The starting design is a nanobody modelled against ribosome-binding factor A from Cellvibrionales.

Target: MPREFYRCDRVADAIQRELSVLINDSLRDPRVGMVSVTEVRVSRDLSNSKVFVSFISSNTKDQANIAISALNGATGYLRKLMAANMNLRVMPKITFIHDNSVAESQAMSELIDRAIATDSRYVSSEEP

Starting nanobody: EVQLVESGGGLVQAGGSLRLSCVASGITIGDDYMAWYRQPPGNERDWVATIADDYTEYADSVKGRFTVSRDNAKNTLYLQMNSLEPEDTATYYCWDNDYDIWGQGTLVTVSS

Here is the predicted structure of the unmutated complex.
Amino acid sequence: MPREFYRCDRVADAIQRELSVLINDSLRDPRVGMVSVTEVRVSRDLSNSKVFVSFISSNTKDQANIAISALNGATGYLRKLMAANMNLRVMPKITFIHDNSVAESQAMSELIDRAIATDSRYVSSEEP
Amino acid sequence: EVQLVESGGGLVQAGGSLRLSCVASGITIGDDYMAWYRQPPGNERDWVATIADDYTEYADSVKGRFTVSRDNAKNTLYLQMNSLEPEDTATYYCWDNDYDIWGQGTLVTVSS
């Protein structure tokens, strides 16, 4: 019954809500485009966060790689904006990770078979 | 009212150096997410370098030769360009993400 588990989950949910808005409304880097935050995982000590994102308008791997690199270059900026909005004592460091699962799921809907979707995501793809 | 004004461009010999300045007015740039872009003649605008808080990033083509920095006391973003090559010839623009504004650009011409 450690309270850390509840706290990191609540921080993750708050980051997902705030960061989704901040990226699309506040980060106007031409390399990034439209971004969807699909999942956030926060470490138990609240020091680090992994932010999984997909890109709505990215047409190639190269564009997605450029966008993810730009996002990871903006983490200090985004952390500062989130800290101002969230009143957290300590704001976790942010690492952006490209989440291919949405694009793969859309492609696979036609072809079917989700066998390729091997829970490689860190998200709660594990059964509850 | 909010402006970014680049300066420091000019003609330089290959192997030379230039320092570009981007002076902001109407805002305080502080820790804003900012970047330098360049547009070679007849080509599209390419990303050069980004600065945010304590983080900097560079395009592969300029890494090790260019340094982005800022001086908050002067409200100015800098691009130090060393070991210039003719391929660096372009109009250089600074950009501030927070206001989504671009400067007018400063032309850098590198001759062999």
């Amino acid at each position: 019954m450690p309270r850390e588990f509840y706290r990191c989950d609540r921080v993750a949910d708050a980051i997902q809500r705030e960061l989704s808005v901040l990226i699309n409304d506040s980060l106007r880097d031409p390399r990034v485009g439209m971004v969807s935050v699909t999942e956030v995982r926060v470490s138990r000590d609240l020091s680090n966060s992994k932010v999984f994102v997909s890109f709505i308008s990215s047409n190639t791997k190269d564009q997605a790689n450029i966008a993810i690199s730009a996002l990871n270059g903006a983490t200090g900026y985004l952390r500062k904006l989130m800290a101002a909005n969230m009143n957290l004592r300590v704001m976790p460091k942010i690492t952006f990770i490209h989440d291919n699962s949405v694009a793969e799921s859309q492609a696979m809907s036609e072809l079917i078979d989700r066998a390729i979707a091997t829970d490689s995501r860190y998200v709660s793809s594990e059964e509850p | 009212e909010v402006q970014l004004v680049e300066s420091g461009g000019g003609l330089v010999q290959a192997g030379g150096s230039l320092r570009l300045s981007c002076v902001a007015s109407g805002i305080t740039i502080g820790d804003d997410y900012m970047a330098w872009y360049r547009q070679p003649p007849g080509n599209e605008r390419d990303w050069v370098a980004t600065i945010a808080d304590d983080y900097t990033e560079y395009a592969d083509s300029v890494k090790g030769r260019f340094t982005v920095s800022r001086d908050n006391a002067k409200n100015t973003l800098y691009l130090q360009m060393n070991s210039l090559e003719p391929e660096d010839t372009a109009t250089y623009y600074c950009w501030d993400n927070d206001y989504d504004i671009w400067g007018q650009g400063t032309l850098v011409t590198v001759s062999s």

Residues are numbered sequentially along each chain, not by an antibody scheme. All structures and changes in binding here are predictions, not measurements.

The nanobody sits across a target loop, L27 to R31, and a helix that includes G73, A74, Y77 and K80. Its CDR3 lies along the loop through W95, N97, D98 and D100. In CDR1, Y33 spans loop and helix, and D31 forms a salt bridge with target K80. In CDR2, T50 hydrogen-bonds to target R31 and Y55 rests on G73. From the framework, Y37 hydrogen-bonds to target D29, Y37 and W102 touch P30, and W47 lies against R31.

Each variant is built on the incumbent, the best design so far, and compared with it.

## Variant 1: Y33L and D53A

Binder Y33 packs against target L27, D29, A74 and Y77 and hydrogen-bonds to D29, while D53 has no steady contact. With Y33L and D53A, the binder should bind less avidly than the incumbent. No reliable pose emerges. Leucine lacks tyrosine's ring and hydroxyl, a plausible cost, though D53A may contribute.

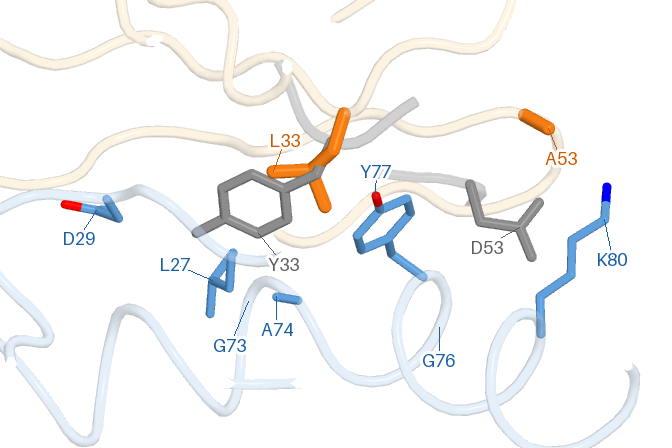
Y33L and D53A near target L27, D29, Y77 and K80, with old side chains gray, new ones orange and target residues blue. Here and below, any dashes link polar atoms that lie close in one sampled model; the description keeps to bonds found in a majority of the models.

## Variant 2: N97H

Binder N97 hydrogen-bonds to target Y77 and the backbone of S26 and R28, and packs against L27 and R28. According to the prediction, the N97H variant binds far worse. Its placement is uncertain, but a bulkier ring probably cannot reproduce the small amide's hydrogen bonds.

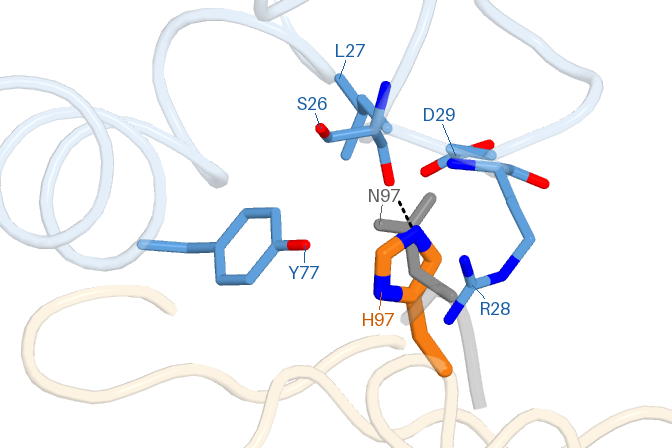
N97H near target S26, L27, R28 and Y77.

## Variant 3: D98E

Binder D98 hydrogen-bonds to target Y77 and, through its own backbone, to R28. D98E is predicted to leave binding about the same. The backbone bond survives, while the Y77 bond and W102's contact with P30 disappear, so neither seems essential. D98 stays.

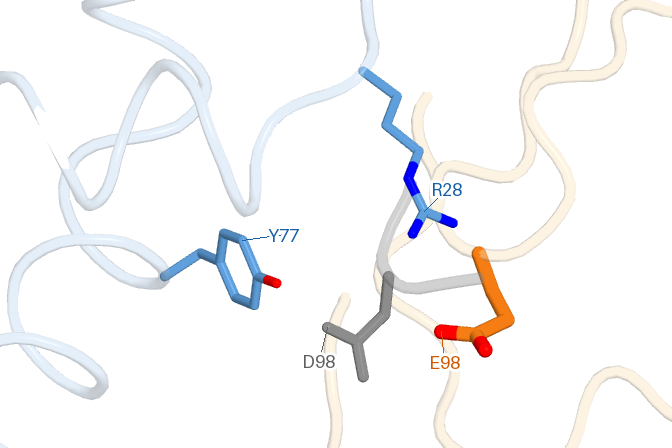
D98E near target R28 and Y77.

## Variant 4: T50Q and D53S

Binder T50 hydrogen-bonds to target R31, and D53 has no regular partner. Together, T50Q and D53S greatly weaken predicted binding, leaving no trustworthy pose. Glutamine may be too long for threonine's place, but this pair cannot apportion the blame.

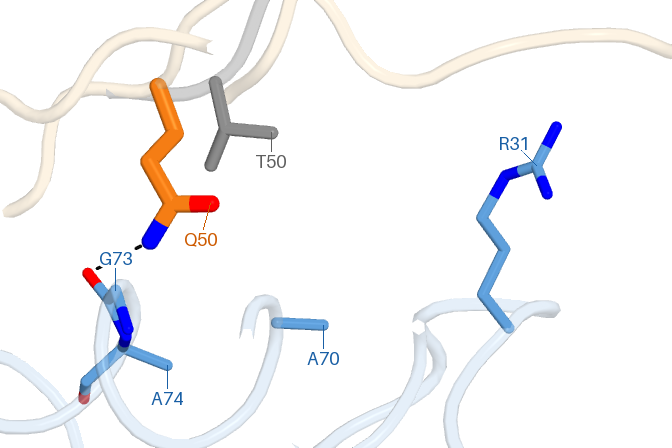
T50Q near target R31, A70, G73 and A74.

## Variant 5: N97H and D98Q

These substitutions replace two CDR3 neighbors that both hydrogen-bond to target R28 and Y77. The binder with N97H and D98Q should bind far less avidly, and its pose is unresolved. N97H alone also carries a large penalty, so we learn little about D98Q.

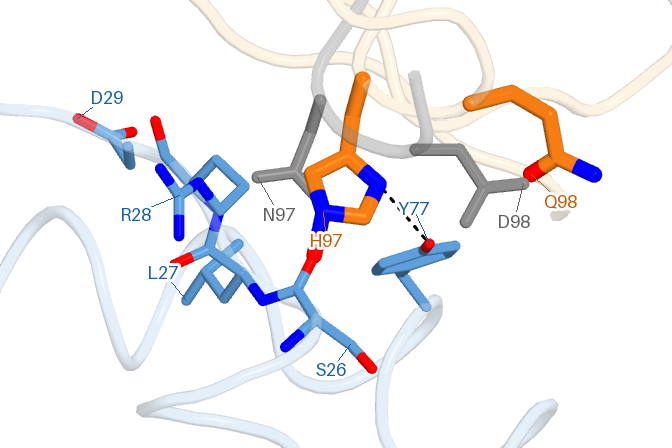
N97H and D98Q near target S26, R28 and Y77.

## Variant 6: T50Q

Here T50Q alone replaces the threonine bonded to target R31. The model has it binding worse than the incumbent, without a dependable pose. The longer side chain probably fits poorly beside R31. The drop is smaller than in variant 4, hinting that D53S adds a cost there.

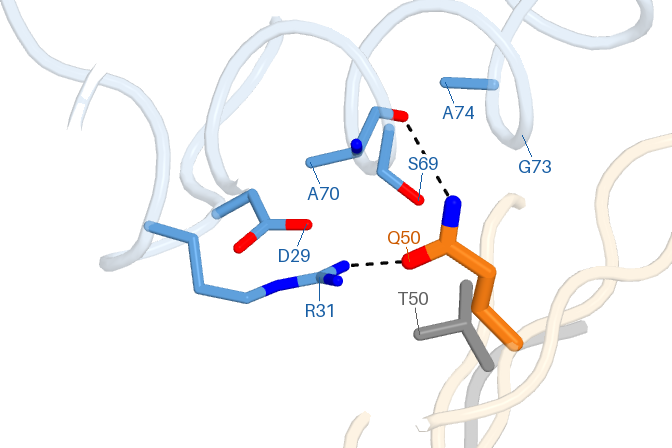
T50Q near target D29, R31, A70 and G73.

## Variant 7: Y33R

Y33R puts a flexible, positive side chain where tyrosine lies on target L27, A74 and Y77 and bonds to D29. It is predicted to weaken binding sharply, and no clear pose results. Arginine could in principle pair with D29, but likely suits the nonpolar surroundings poorly.

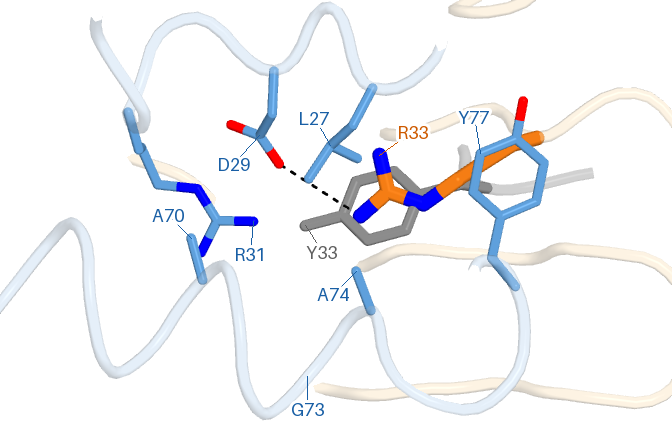
Y33R near target L27, D29, A74 and Y77.

## Variant 8: Y33S

Y33S swaps the same tyrosine, which bridges the target's loop and helix, for a small hydroxyl side chain. Computed binding falls steeply, and the pose is uncertain. A hydroxyl alone seems insufficient without the ring that positions it and supplies the packing.

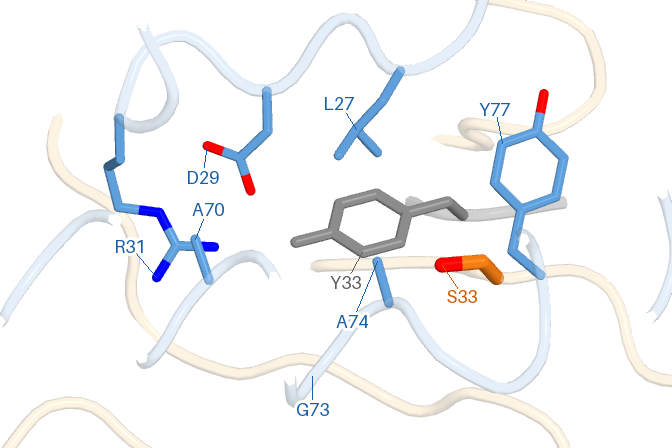
Y33S near target L27, D29, A74 and Y77.

## Variant 9: T50W

T50W replaces target R31's hydrogen-bond partner with a large aromatic. This binder should bind far less avidly than the incumbent. No convincing pose emerges, but together with T50Q the result suggests a site with little spare room.

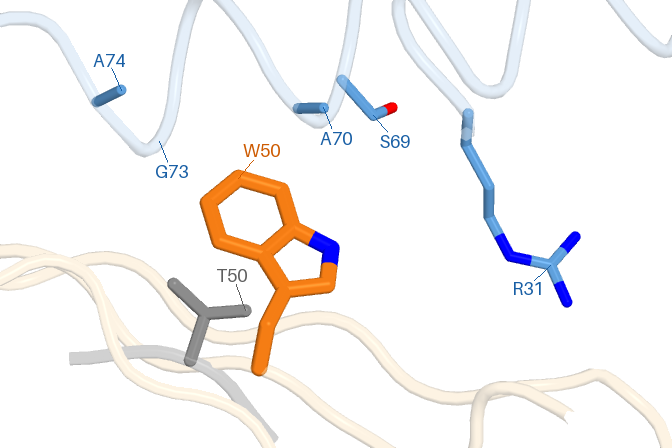
T50W near target R31, A70, G73 and A74.

## Variant 10: Y55R

Binder Y55, in CDR2, rests on target G73. According to the prediction, the Y55R variant binds better. Arginine keeps the G73 contact and adds hydrogen bonds to T75 and the backbone of N72. Its length and polar tip probably let it lie over the exposed glycine and reach acceptors beyond. This becomes the incumbent.

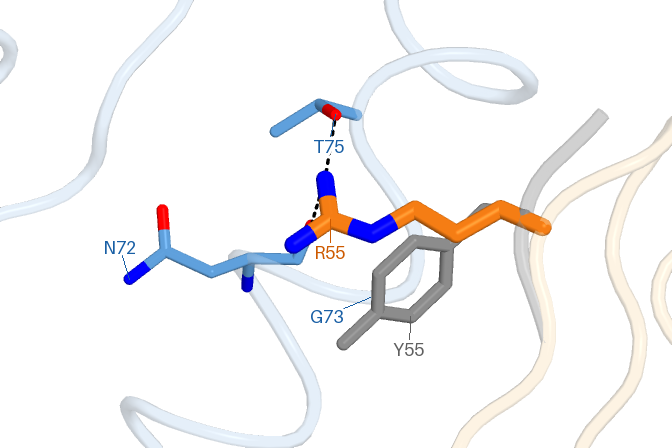
Y55R near target N72, G73 and T75.

## Variant 11: Y33D and W95F

Binder Y33 spans loop and helix, while W95 packs against target R28, D29 and P30. Y33D with W95F is predicted to weaken binding greatly, with no reliable pose. Aspartate would put negative charge near target D29, and phenylalanine offers less surface than tryptophan. Either could matter.

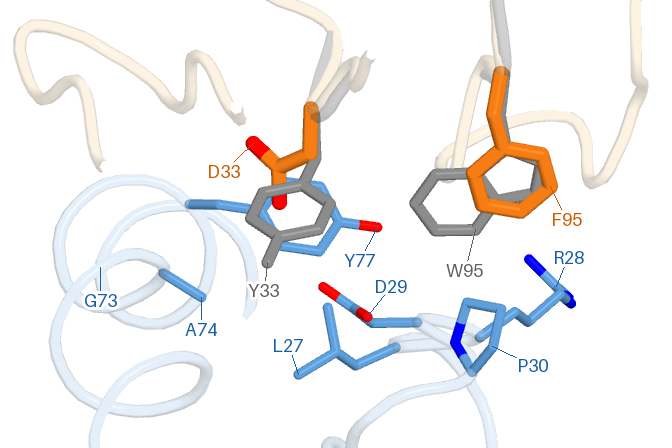
Y33D and W95F, laid onto the earlier design's pose, near target R28, D29, P30 and Y77.

## Variant 12: N97D

N97D keeps the shape of the asparagine bonded to target S26, R28 and Y77, but makes it an acid. Modelled binding drops sharply, and the pose is unresolved. Aspartate cannot donate side-chain hydrogen bonds to backbone carbonyls, so the site likely needs the amide's chemistry as well as its size.

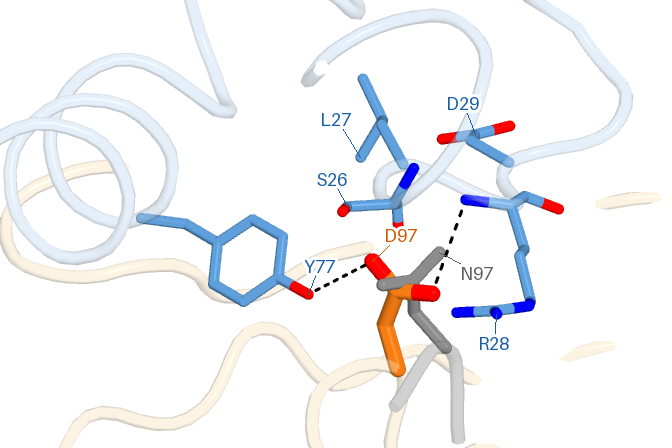
N97D near target S26, R28, D29 and Y77.

## Variant 13: E57V and N97E

Binder E57 touches target G73 in the incumbent, and N97 bonds to the loop backbone. With E57V and N97E, the binder should bind far less avidly. There is no dependable pose. Another acid at 97 is the likely cause, though E57V is not tested separately.

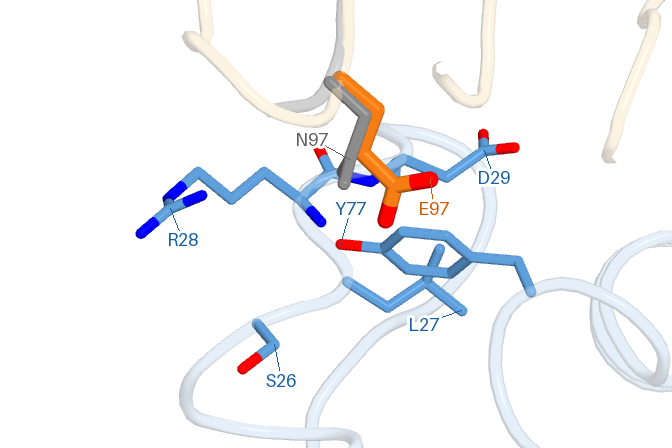
N97E, laid onto the earlier design's pose, near target S26, R28 and Y77.

## Variant 14: R55Q and W95Q

Binder R55 contacts target N72, G73 and T75, and W95 covers R28 to P30. The R55Q and W95Q variant is predicted to bind far worse, and cannot be placed with confidence. Shorter reach at 55, lost aromatic packing at 95, or both may be responsible.

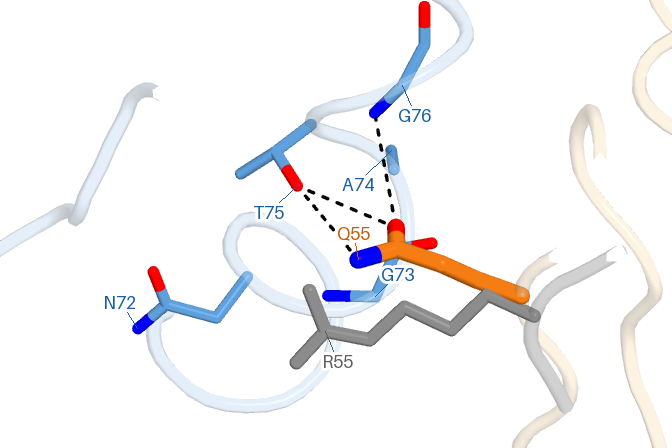
R55Q near target N72, G73 and T75.

## Variant 15: E57D and D98Q

In the incumbent, E57 lies against target G73 and D98 hydrogen-bonds to Y77. E57D with D98Q is predicted to strengthen binding. D57 only grazes G73, Q98 bonds through its backbone to R28 but not to Y77, and N97 stops packing on R28. These contacts do not explain the gain or show which substitution earns it. Both carry forward.

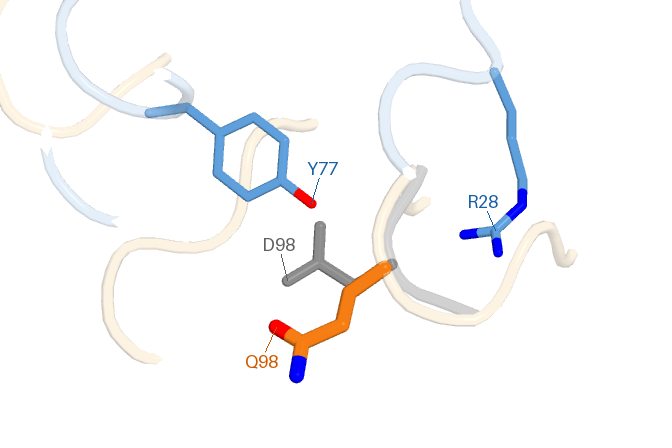
D98Q near target R28 and Y77.

## Variant 16: D53Y and R55I

Binder D53 now forms a salt bridge with target K80, while R55 touches G73 and bonds to N72's backbone. D53Y with R55I leaves computed binding roughly unchanged. Y53 packs against target Y77 and K80, I55 against G76, and binder A52 against Y77. Binder D31 loses its K80 salt bridge, and Y33 loses a hydrogen bond it had gained to R31. New packing seems to offset the lost polar contacts, and the incumbent stays.

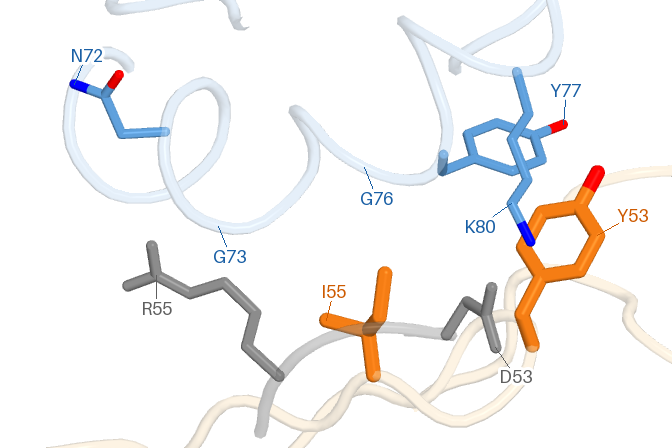
D53Y and R55I near target G73, G76, Y77 and K80.

## Variant 17: I29L

Binder I29, in CDR1, has no steady contact with the target. With I29L, the binder should bind about as avidly as the incumbent. Leucine makes no lasting contact either, as might be expected of a conservative swap outside the interface. I29 stays.

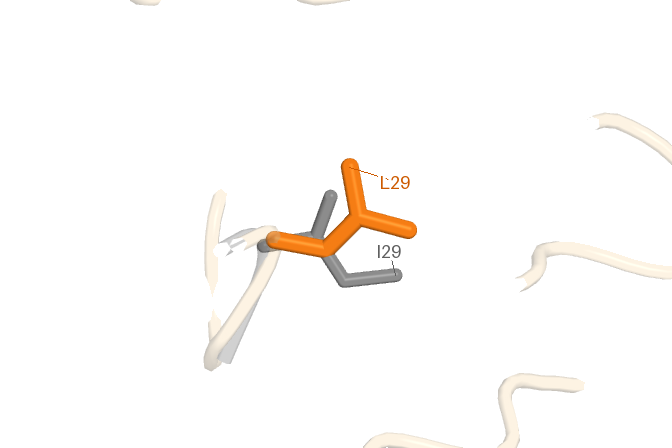
I29L, with no target residue close enough to be drawn.

## Variant 18: D32H and A52S

Binder D32 has no regular target partner, and A52 just brushes target G73. According to the prediction, the D32H and A52S variant binds better. Neither new residue holds a steady contact. Elsewhere, Q98 gains packing on target Y77, while Y33 loses its packing on D29 and its bond to R31. The effect may be indirect, perhaps through loop shape, and neither substitution can be singled out. Both join the incumbent.

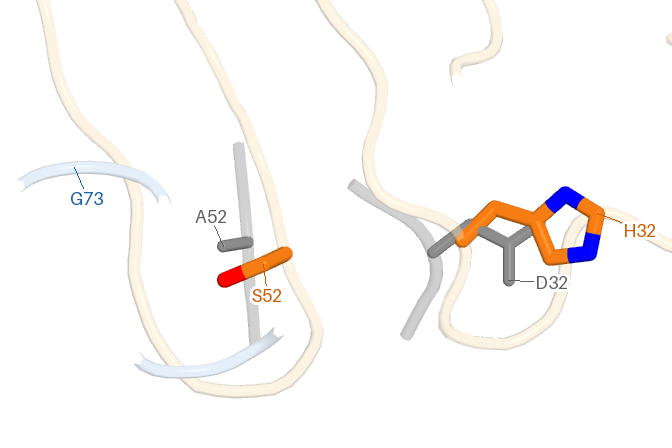
D32H and A52S, with target G73 drawn.

## Variant 19: N97D and D100K

Binder N97 still bonds to target Y77 and the S26 and R28 backbone, and D100 lies against R28. N97D with D100K is predicted to weaken binding greatly, leaving no credible pose. N97D is already costly alone. Lysine might also repel R28, but this pair cannot show that.

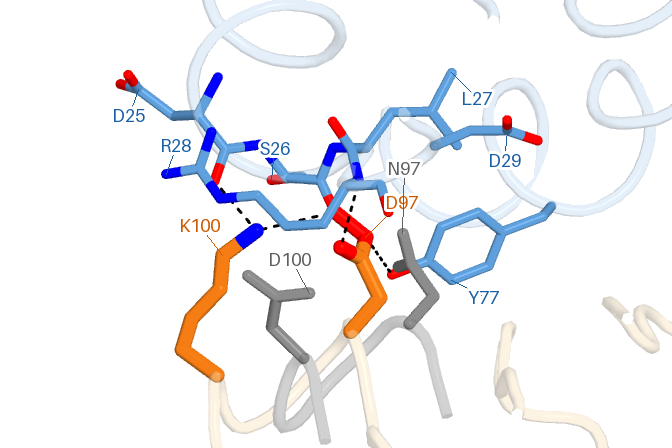
N97D and D100K near target S26, R28 and Y77.

## What the target wants

The best design overall is variant 18, carrying D32H, A52S, Y55R, E57D and D98Q. It is predicted to bind far better than the start, with moderate confidence in the modelled interface.

Final nanobody: EVQLVESGGGLVQAGGSLRLSCVASGITIGDHYMAWYRQPPGNERDWVATISDDRTDYADSVKGRFTVSRDNAKNTLYLQMNSLEPEDTATYYCWDNQYDIWGQGTLVTVSS

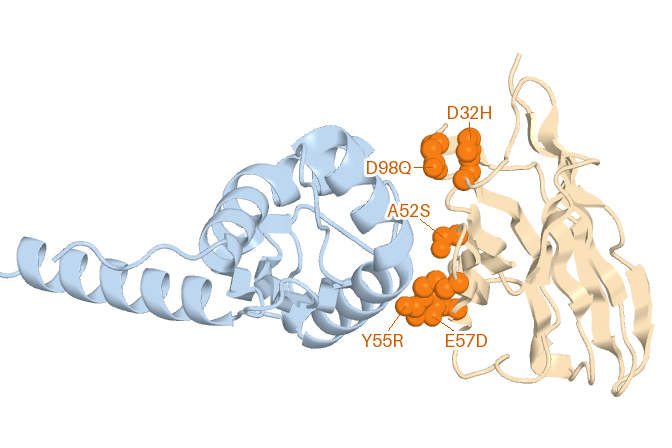
The final complex, with the target pale blue, the binder pale orange and side chains that differ from the start as orange spheres.

The predictions favor keeping three binder residues. N97 offers a small, neutral amide to the target's loop backbone and Y77. Y33 lays a ring across L27, A74 and Y77 while hydrogen-bonding to D29. T50 presents a compact hydroxyl to R31. Around them, aromatic W95, Y37, W47 and W102 cover the loop, although W95 is changed only in pairs and the others are untested.

The helix side looks more adaptable. The models favor arginine over tyrosine at binder position 55, reaching over G73 to N72, with acidic D31 and D53 facing K80. A more hydrophobic pairing, Y53 with I55, does about as well. Position 98 tolerates glutamate or glutamine, and the gains involving 32, 52, 57 and 98 are supported only as pairs.

The substitutions to avoid, according to the predictions, are histidine or an acid at 97, larger side chains at 50, and anything that gives up the aromatic ring at 33.